Client: Which surface of the target, a VOC domain-containing protein, does my 83-residue minibinder cover?

Target: MSPAMDTLGARERRIDYIEFASADLEASRAFFAQVFGWQFQAYGPDYLAFNDGRLDGGFYRAAAAPPADTGPLVVLYADDLAPVLEQFAAAGGQIVKPVFGFPGGSRFHFREPGGTTLAVWSERSV

Starting binder: MDLEDLTDEELEEAIREVLARLRDVAEDPDIDPDPPPAAHGPNPWFRIIRRYSERGASPEVQRLIEELIDLIAEWLSRWVARR

In silico complex, binder last:
Amino acid sequence: MSPAMDTLGARERRIDYIEFASADLEASRAFFAQVFGWQFQAYGPDYLAFNDGRLDGGFYRAAAAPPADTGPLVVLYADDLAPVLEQFAAAGGQIVKPVFGFPGGSRFHFREPGGTTLAVWSERSV
Amino acid sequence: MDLEDLTDEELEEAIREVLARLRDVAEDPDIDPDPPPAAHGPNPWFRIIRRYSERGASPEVQRLIEELIDLIAEWLSRWVARR
């Protein structure tokens, strides 16, 4: 692990914070902590702050996450998709597009237990 | 008085007061007690909490951090309700 440099000049006009709606905050927390190692701080029953080692973000309680394909797709990176996929179902993740290849790597799409669709990609080919 | 009974202005003042005490007790001049308005979100507060969450903080700093977390949780409850 090498922490990203966090300097005030590096933040100017860049993505600084990402927030997700979640229908099940505890399930979202457990999923991302277990599969991706994100760290969390609860702020009462309605909000979780997180840090993934590079970026701060949050999950807030909502009745439902927005429908897939109605906003930006957040794409995570992994060196190898196979270990991630092995952890996935036990942690409550749902594959929505199975692994597919392209020039430059491979990717799959998933829905996390709080309802948001994301993707994971890797430079490794299928 | 329960935190839910505070007005928005009273809640933000309470947060400011705890931040000022934390700055003084922890001798941390980088803490700015004037938190951003709701339109800026709570991210500066999260950075402060994280700074002290993994250290062996004094009992007084720990109490101030716990108080701050409770105040921020109420602030966030209102902020979430407005979304």
């Amino acid at each position: 692990m090498s922490p990203a440099m966090d300097t005030l000049g590096a933040r100017e006009r860049r993505i600084d914070y990402i927030e997700f709606a979640s229908a099940d905050l505890e399930a979202s927390r457990a999923f991302f902590a277990q599969v991706f190692g994100w760290q969390f701080q609860a702020y009462g029953p309605d909000y979780l702050a997180f840090n993934d080692g590079r970026l701060d973000g949050g999950f807030y309680r909502a009745a439902a996450a927005p429908p897939a394909d109605t906003g930006p797709l957040v794409v995570l990176y992994a060196d190898d998709l196979a270990p991630v996929l092995e952890q996935f179902a036990a942690a409550g993740g749902q594959i929505v597009k199975p692994v597919f290849g392209f020039p430059g790597g491979s990717r799959f799409h998933f829905r996390e237990p709080g309802g948001t669709t994301l993707a994971v990609w890797s430079e490794r080919s299928v | 008085m329960d935190l839910e009974d505070l007005t928005d202005e009273e809640l933000e003042e309470a947060i400011r007061e705890v931040l000022a005490r934390l700055r003084d007790v922890a001798e941390d001049p980088d803490i700015d007690p004037d938190p951003p308005p709701a339109a800026h979100g709570p991210n500066p507060w999260f950075r402060i909490i994280r700074r002290y969450s993994e250290r062996g903080a004094s009992p007084e700093v720990q109490r101030l951090i716990e108080e701050l977390i409770d105040l921020i949780a109420e602030w966030l409850s209102r902020w979430v309700a407005r979304r």

Consultant: Its second and third helices cover a patch of strands and loops rich in tyrosines: the target's Y17, Y43, Y47 and Y60. Around these lie the target's acidic D16, E19, D46 and D56. All the structures and binding effects I describe are computed, and none is measured.

Client: Take F46N with I69L. The binder's F46 rests against the target's Y17, Y43, Y47 and A49, and its I69 against Y43. Is this mutant predicted to bind better, worse or the same as the baseline, our starting design?

Consultant: About the same, so the baseline stands. N46 hydrogen-bonds to the target's Y43, which L69 also touches, while the binder's R47 loses its salt bridge to the target's D16. Gains and losses may cancel.

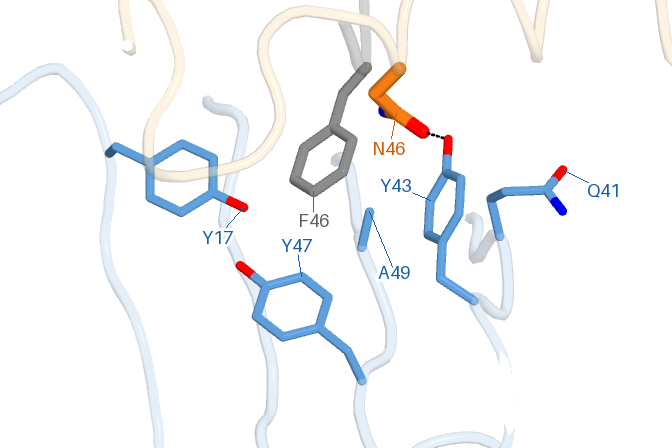
F46N beside the target's Y17, Y43, Y47 and A49, with the old side chain gray, the new one orange and target residues blue. In every panel, a dashed line is a polar contact in that particular model; the text follows the consensus of the predictions, so the two can differ.

Client: The binder's E54, in helix 2, has no lasting contact with the target. Would E54Q bind better or worse than the baseline?

Consultant: Neither; the prediction is about the same. Q54 only grazes the target's Q39, so removing the charge probably matters little.

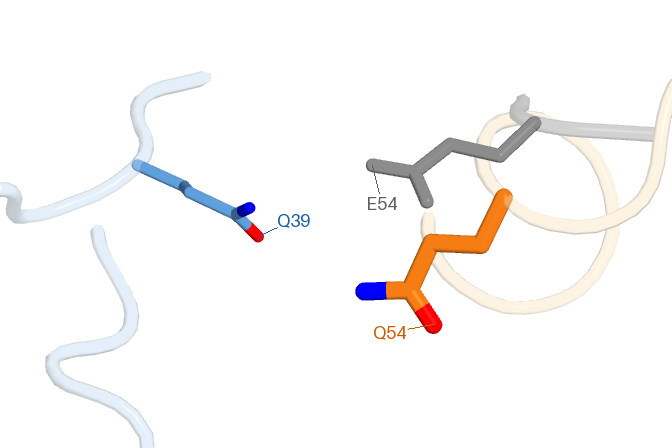
E54Q with the target's Q39.

Client: The binder's R50 forms a salt bridge with the target's D56, and its A73 sits against Y43. Would switching to R50S with A73N improve our binder?

Consultant: No, a large predicted setback, and the binder has no reliable placement. Serine cannot replace the salt bridge, and asparagine may crowd the tyrosine, but I can't separate the two effects.

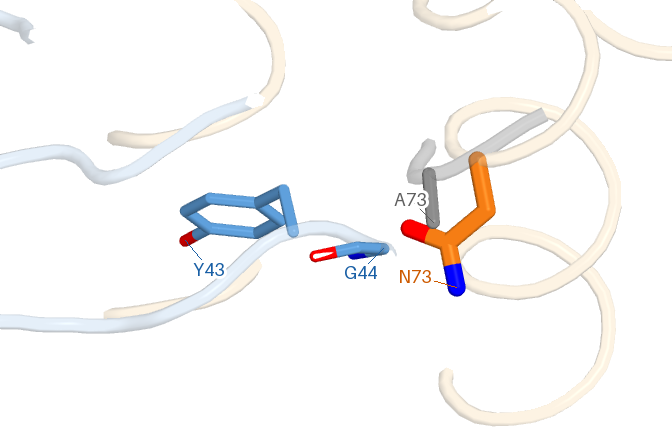
A73N with the target's Y43 and G44.

Client: G56 lies in a binder loop, with no consistent target contact. Is the G56L mutant going to bind worse?

Consultant: No, about equally in the prediction. Leucine finds no partner either, which probably explains the indifference.

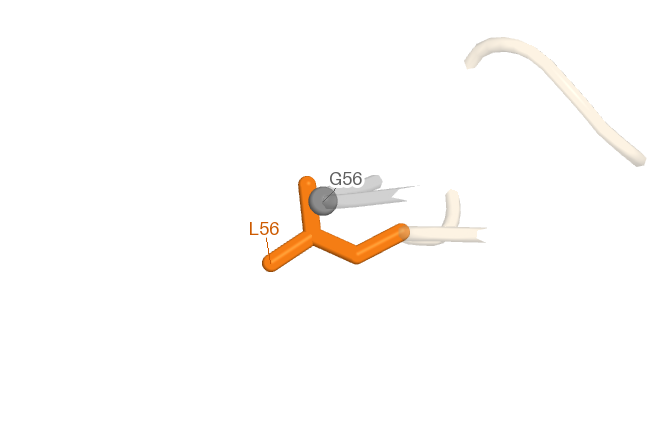
G56L, with no target residue near enough to draw.

Client: R50T replaces the binder's salt bridge partner for the target's D56, and V80M changes a helix 3 residue that skims the target's D46, Y47, Y60 and R61. Briefly, what does the pair do to binding?

Consultant: It is predicted to impair it, leaving the binding arrangement uncertain. Losing the arginine is a plausible cause, though the longer methionine could also fit poorly.

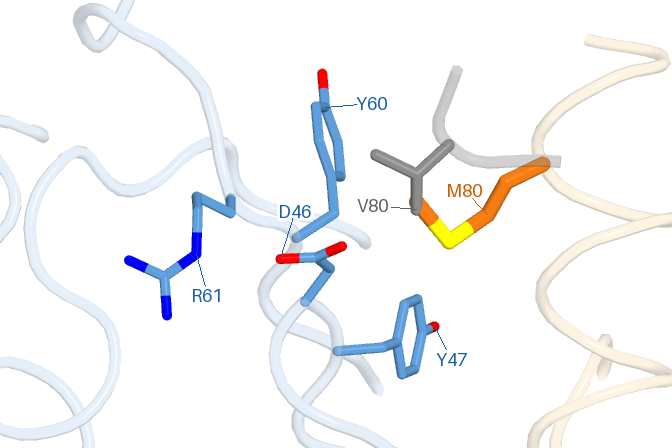
V80M with the target's D46, Y47, Y60 and R61.

Client: The binder's I49 leans on the target's Q41, and its L76 on Y43 and Y47. Is I49D with L76N better, worse or the same as the baseline?

Consultant: Worse, by prediction, with no dependable docked structure. Both mutations put polar groups where hydrocarbon met the target, and burying those probably costs favorable contacts with water. Either could be responsible.

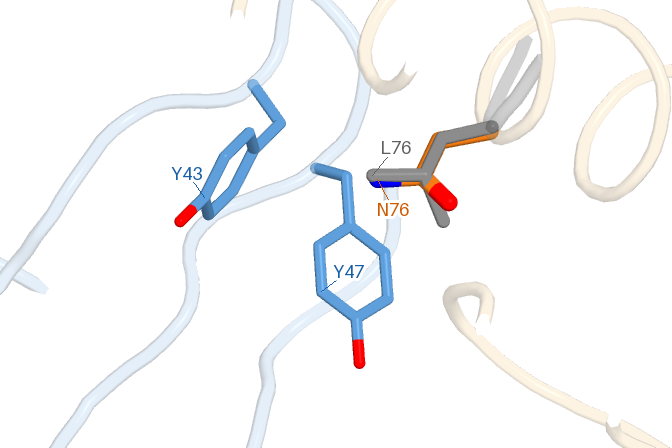
L76N with the target's Y43 and Y47.

Client: The binder's R47 pairs with the target's D16, though it is near the positive R11. Its R83 pairs with the target's E19 and lies against Y60. Would R47E with R83L bind better or worse?

Consultant: Far worse than the baseline is the prediction, and how it would dock is unclear. The pair removes both salt bridge partners and puts a negative charge near the target's D16. That suggests this acidic rim suits positive residues, without showing which arginine matters more.

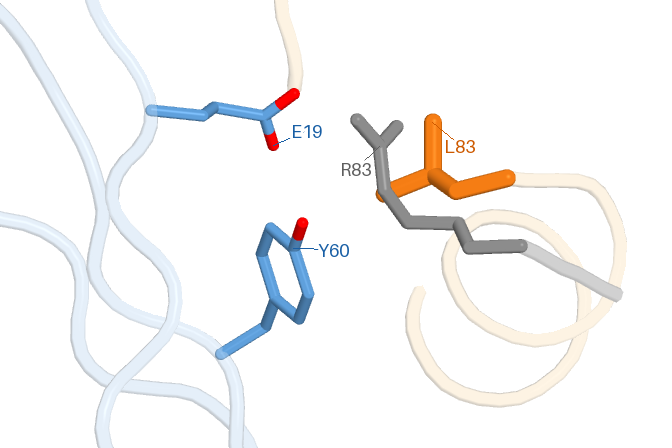
R83L with the target's E19 and Y60.

Client: The binder's A73, in helix 3, touches the target's Y43. Would A73L alone be an improvement?

Consultant: No, a predicted setback, again without a trustworthy placement. This time a single mutation is responsible. I infer that there is too little room for leucine beside the target's Y43 and G44.

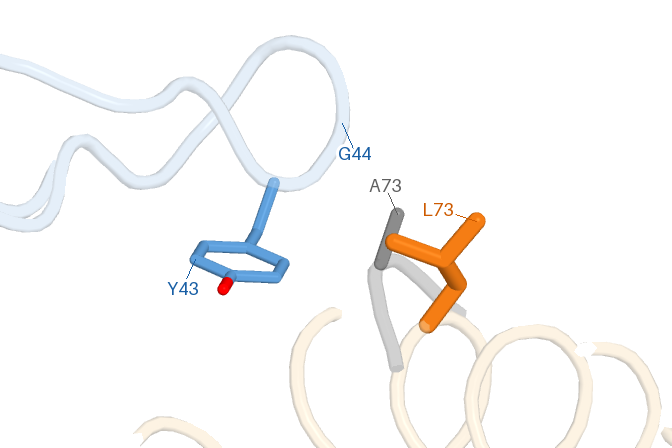
A73L with the target's Y43 and G44.

Client: The binder's L76 contacts the target's Y43 and Y47. Is L76F going to bind worse?

Consultant: No, it is expected to bind about equally. Phenylalanine meets the same tyrosines, and the binder's P42 now touches the target's Y17. This site seems to accept either hydrophobic side chain, so the baseline keeps leucine.

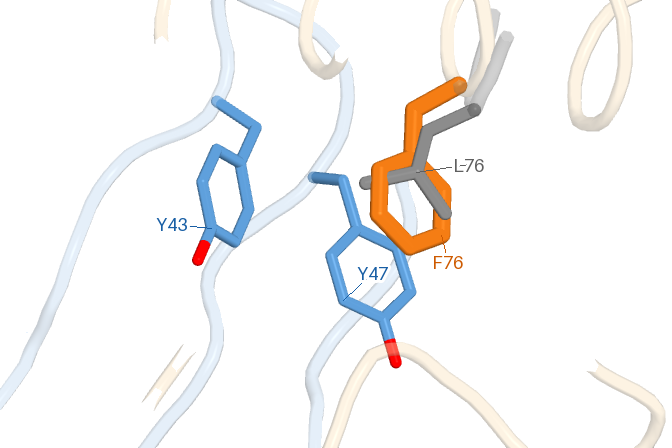
L76F with the target's Y43 and Y47.

Client: The binder's I49 touches the target's Q41, while its E54 has no regular partner. Briefly, I49L with E54K and binding?

Consultant: Impaired, in the prediction. L49 lies against the target's Y43 instead of Q41, K54 stays unengaged, and the binder's R47 presses against the target's R11. These contacts don't clearly explain the loss.

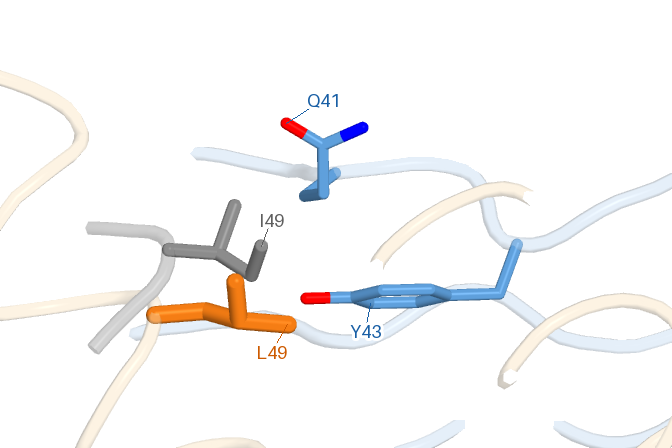
I49L with the target's Q41 and Y43.

Client: Back to the binder's F46, which spans the target's Y17, Y43, Y47 and A49. Is F46I better, worse or the same?

Consultant: Predicted to be better, and it becomes the baseline. Isoleucine gives up the target's Y17 but keeps the other contacts. The binder's P42 now meets the target's Y47, and its R47 hydrogen-bonds to the backbone of the target's D16 while lying against R11. A compact hydrophobic side chain may let helix 2 settle more favorably.

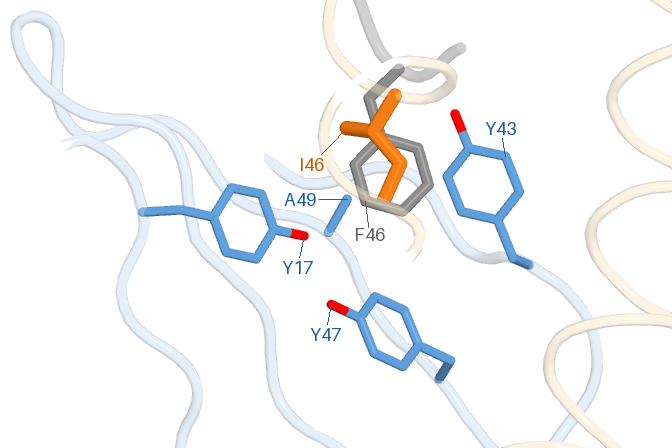
F46I with the target's Y17, Y43, Y47 and A49.

Client: In this baseline, the binder's I49 and A73 both touch the target's Y43. Would I49V with A73G bind better or worse?

Consultant: Better, by prediction, so both carry forward. V49 stays against the target's Y43, while G73 only brushes Y43 and G44. Glycine usually makes a helix less stable, but trimming here may give the tyrosine room. Neither mutation can take the credit alone.

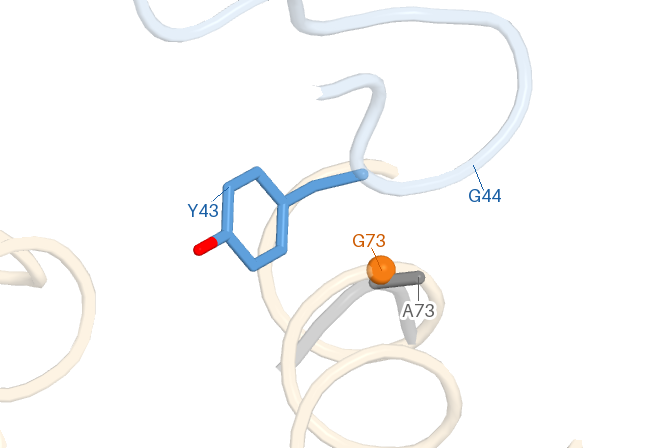
A73G with the target's Y43 and G44.

Client: The binder's R50 now lies against the target's N51 as well as pairing with D56. Would R50Y improve our binder?

Consultant: No, a setback is predicted. Tyrosine keeps the contact with the target's N51 but loses the salt bridge. Together with the serine and threonine mutants, this suggests that the position benefits from arginine's charge and reach.

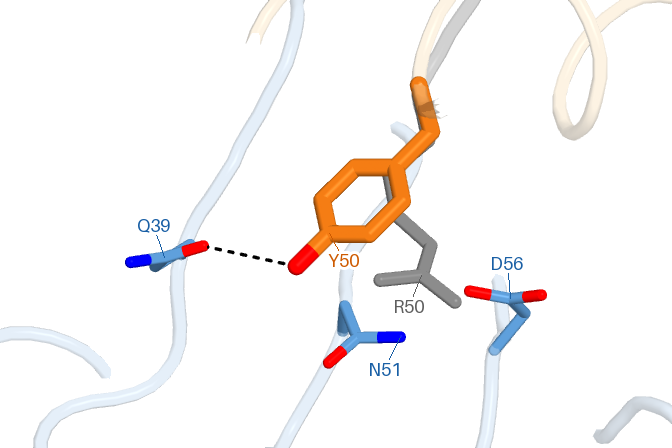
R50Y with the target's Q39, N51 and D56.

Client: The binder's P42 has no steady contact in the current baseline, and its N43 touches the target's Y17. Is P42H with N43A going to bind worse?

Consultant: No, it is predicted to bind better, and both join the baseline. H42 hydrogen-bonds to the target's E19 and Y47 and rests against that tyrosine, while A43 keeps the Y17 contact. Histidine's polar ring plausibly suits this mixed acidic and aromatic spot, though alanine, which favors helices, may contribute too.

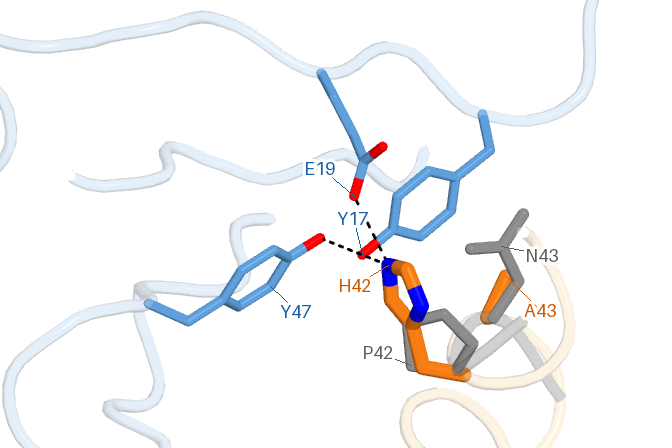
P42H and N43A with the target's Y17, E19 and Y47.

Client: The binder's I46 contacts the target's Y43, Y47 and A49, and its G73 just skims Y43 and G44. Briefly, what do the reversions I46F and G73A do to binding?

Consultant: They are predicted to impair it. F46 regains the target's Y17 and A73 rests on Y43, while the binder's V49 and W79 pick up the target's Q41 and E19, respectively. Added contacts need not mean a better fit. The result agrees with a preference for less bulk, although it doesn't isolate either position.

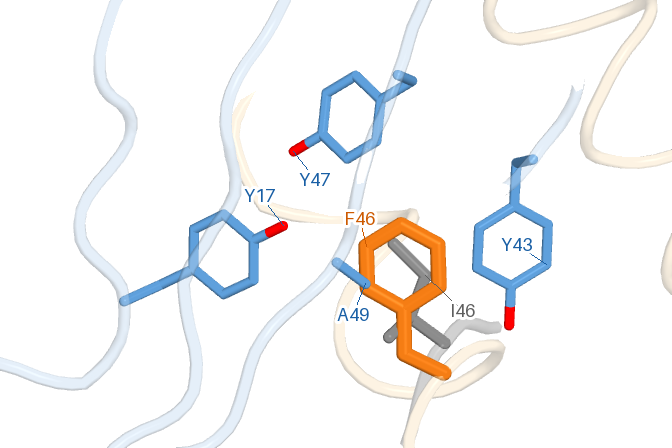
I46F with the target's Y17, Y43, Y47 and A49.

Client: Neither S53 in the binder's helix 2 nor I65 in helix 3 keeps contact with the target. Is S53K with I65V better, worse or the same?

Consultant: About the same in the prediction, so neither is kept. K53 reaches the target's Q41, and V65 remains out of contact. A touch at the edge of the site apparently adds little.

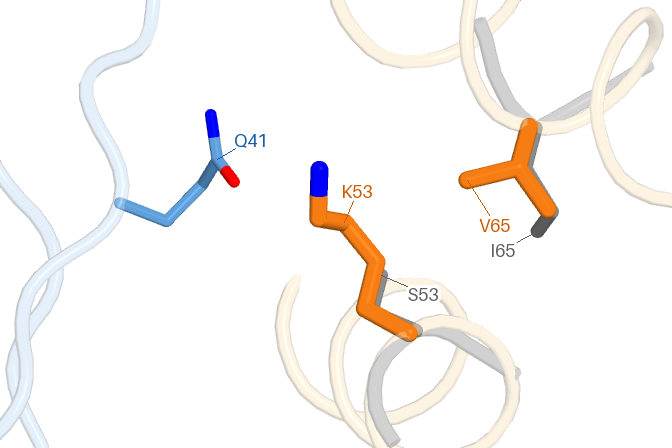
S53K and I65V with the target's Q41.

Client: The binder's Y52 has no stable target contact, and its I72 sits against the target's Y43. Would Y52L with I72V bind better or worse?

Consultant: Neither; predicted binding is about level. L52 remains unengaged, and V72 still meets the target's Y43, so the shorter side chain seems sufficient.

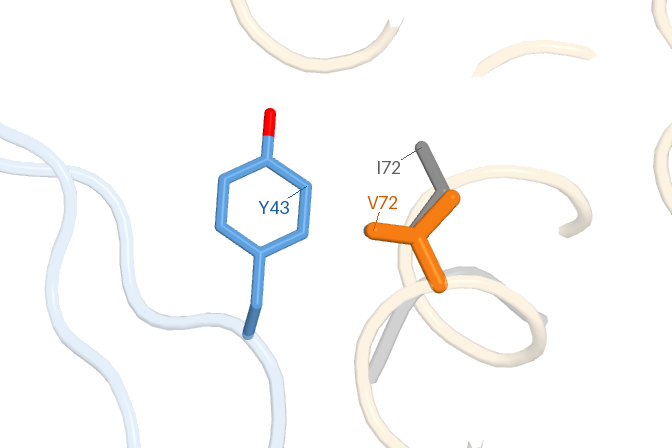
I72V with the target's Y43.

Client: The binder's loop residue G56 still has no target partner. Would G56P be an improvement?

Consultant: No, it's a lateral change in the prediction. Proline restricts the backbone but makes no lasting contact. As with leucine, the position seems too remote to matter much.

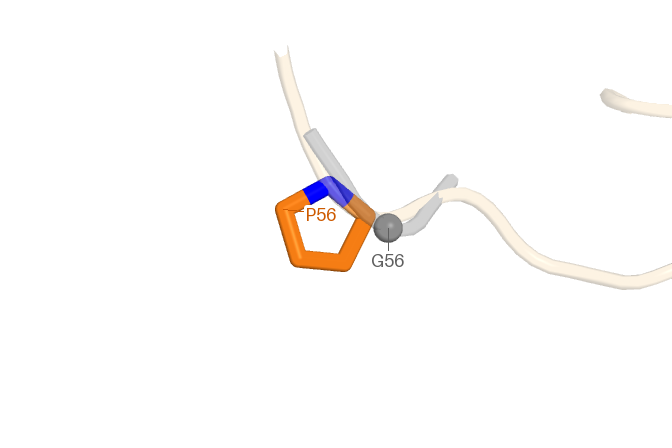
G56P, with no target residue near enough to draw.

Client: Which design comes out best overall?

Consultant: The one carrying P42H, N43A, F46I, I49V and A73G. It is predicted to bind far better than the start, with a confidently modelled interface.

Final binder: MDLEDLTDEELEEAIREVLARLRDVAEDPDIDPDPPPAAHGHAPWIRIVRRYSERGASPEVQRLIEELIDLIGEWLSRWVARR

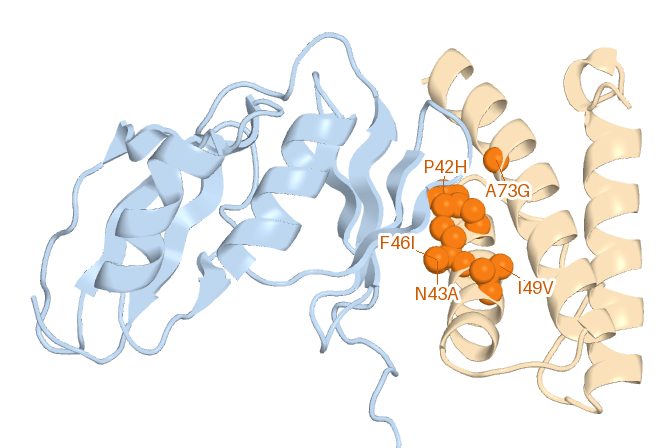
The final complex, with the target pale blue, the binder pale orange and side chains that differ from the start as orange spheres.

Client: So what does this target want from a binder?

Consultant: The predictions favor hydrophobic side chains of modest size around the target's Y43 and Y47. The binder's I46 and L76 touch both, while V49, I69 and I72 surround Y43. Position 46 does better with isoleucine than phenylalanine, 76 tolerates either leucine or phenylalanine, and 73 is best kept tiny.

Around that center, they favor polar partners. The binder's H42 hydrogen-bonds to the target's E19 and Y47, next to A43, which rests on Y17. In the final model, the binder's R47 forms salt bridges with the target's D16 and D56, and its R50 hydrogen-bonds to N51. Along helix 3 and the tail, the binder's S77 and V80 meet the target's D46, W79 lies against Y47 and Y60, and R83 hydrogen-bonds to Y60.

The predictions argue against bulk at binder position 73 and against replacing R50. With less certainty, since the mutations come in pairs, they also discourage polar residues at 49 and 76 and losing the arginines at 47 and 83. Mutations at outlying positions such as 56 offer little predicted gain.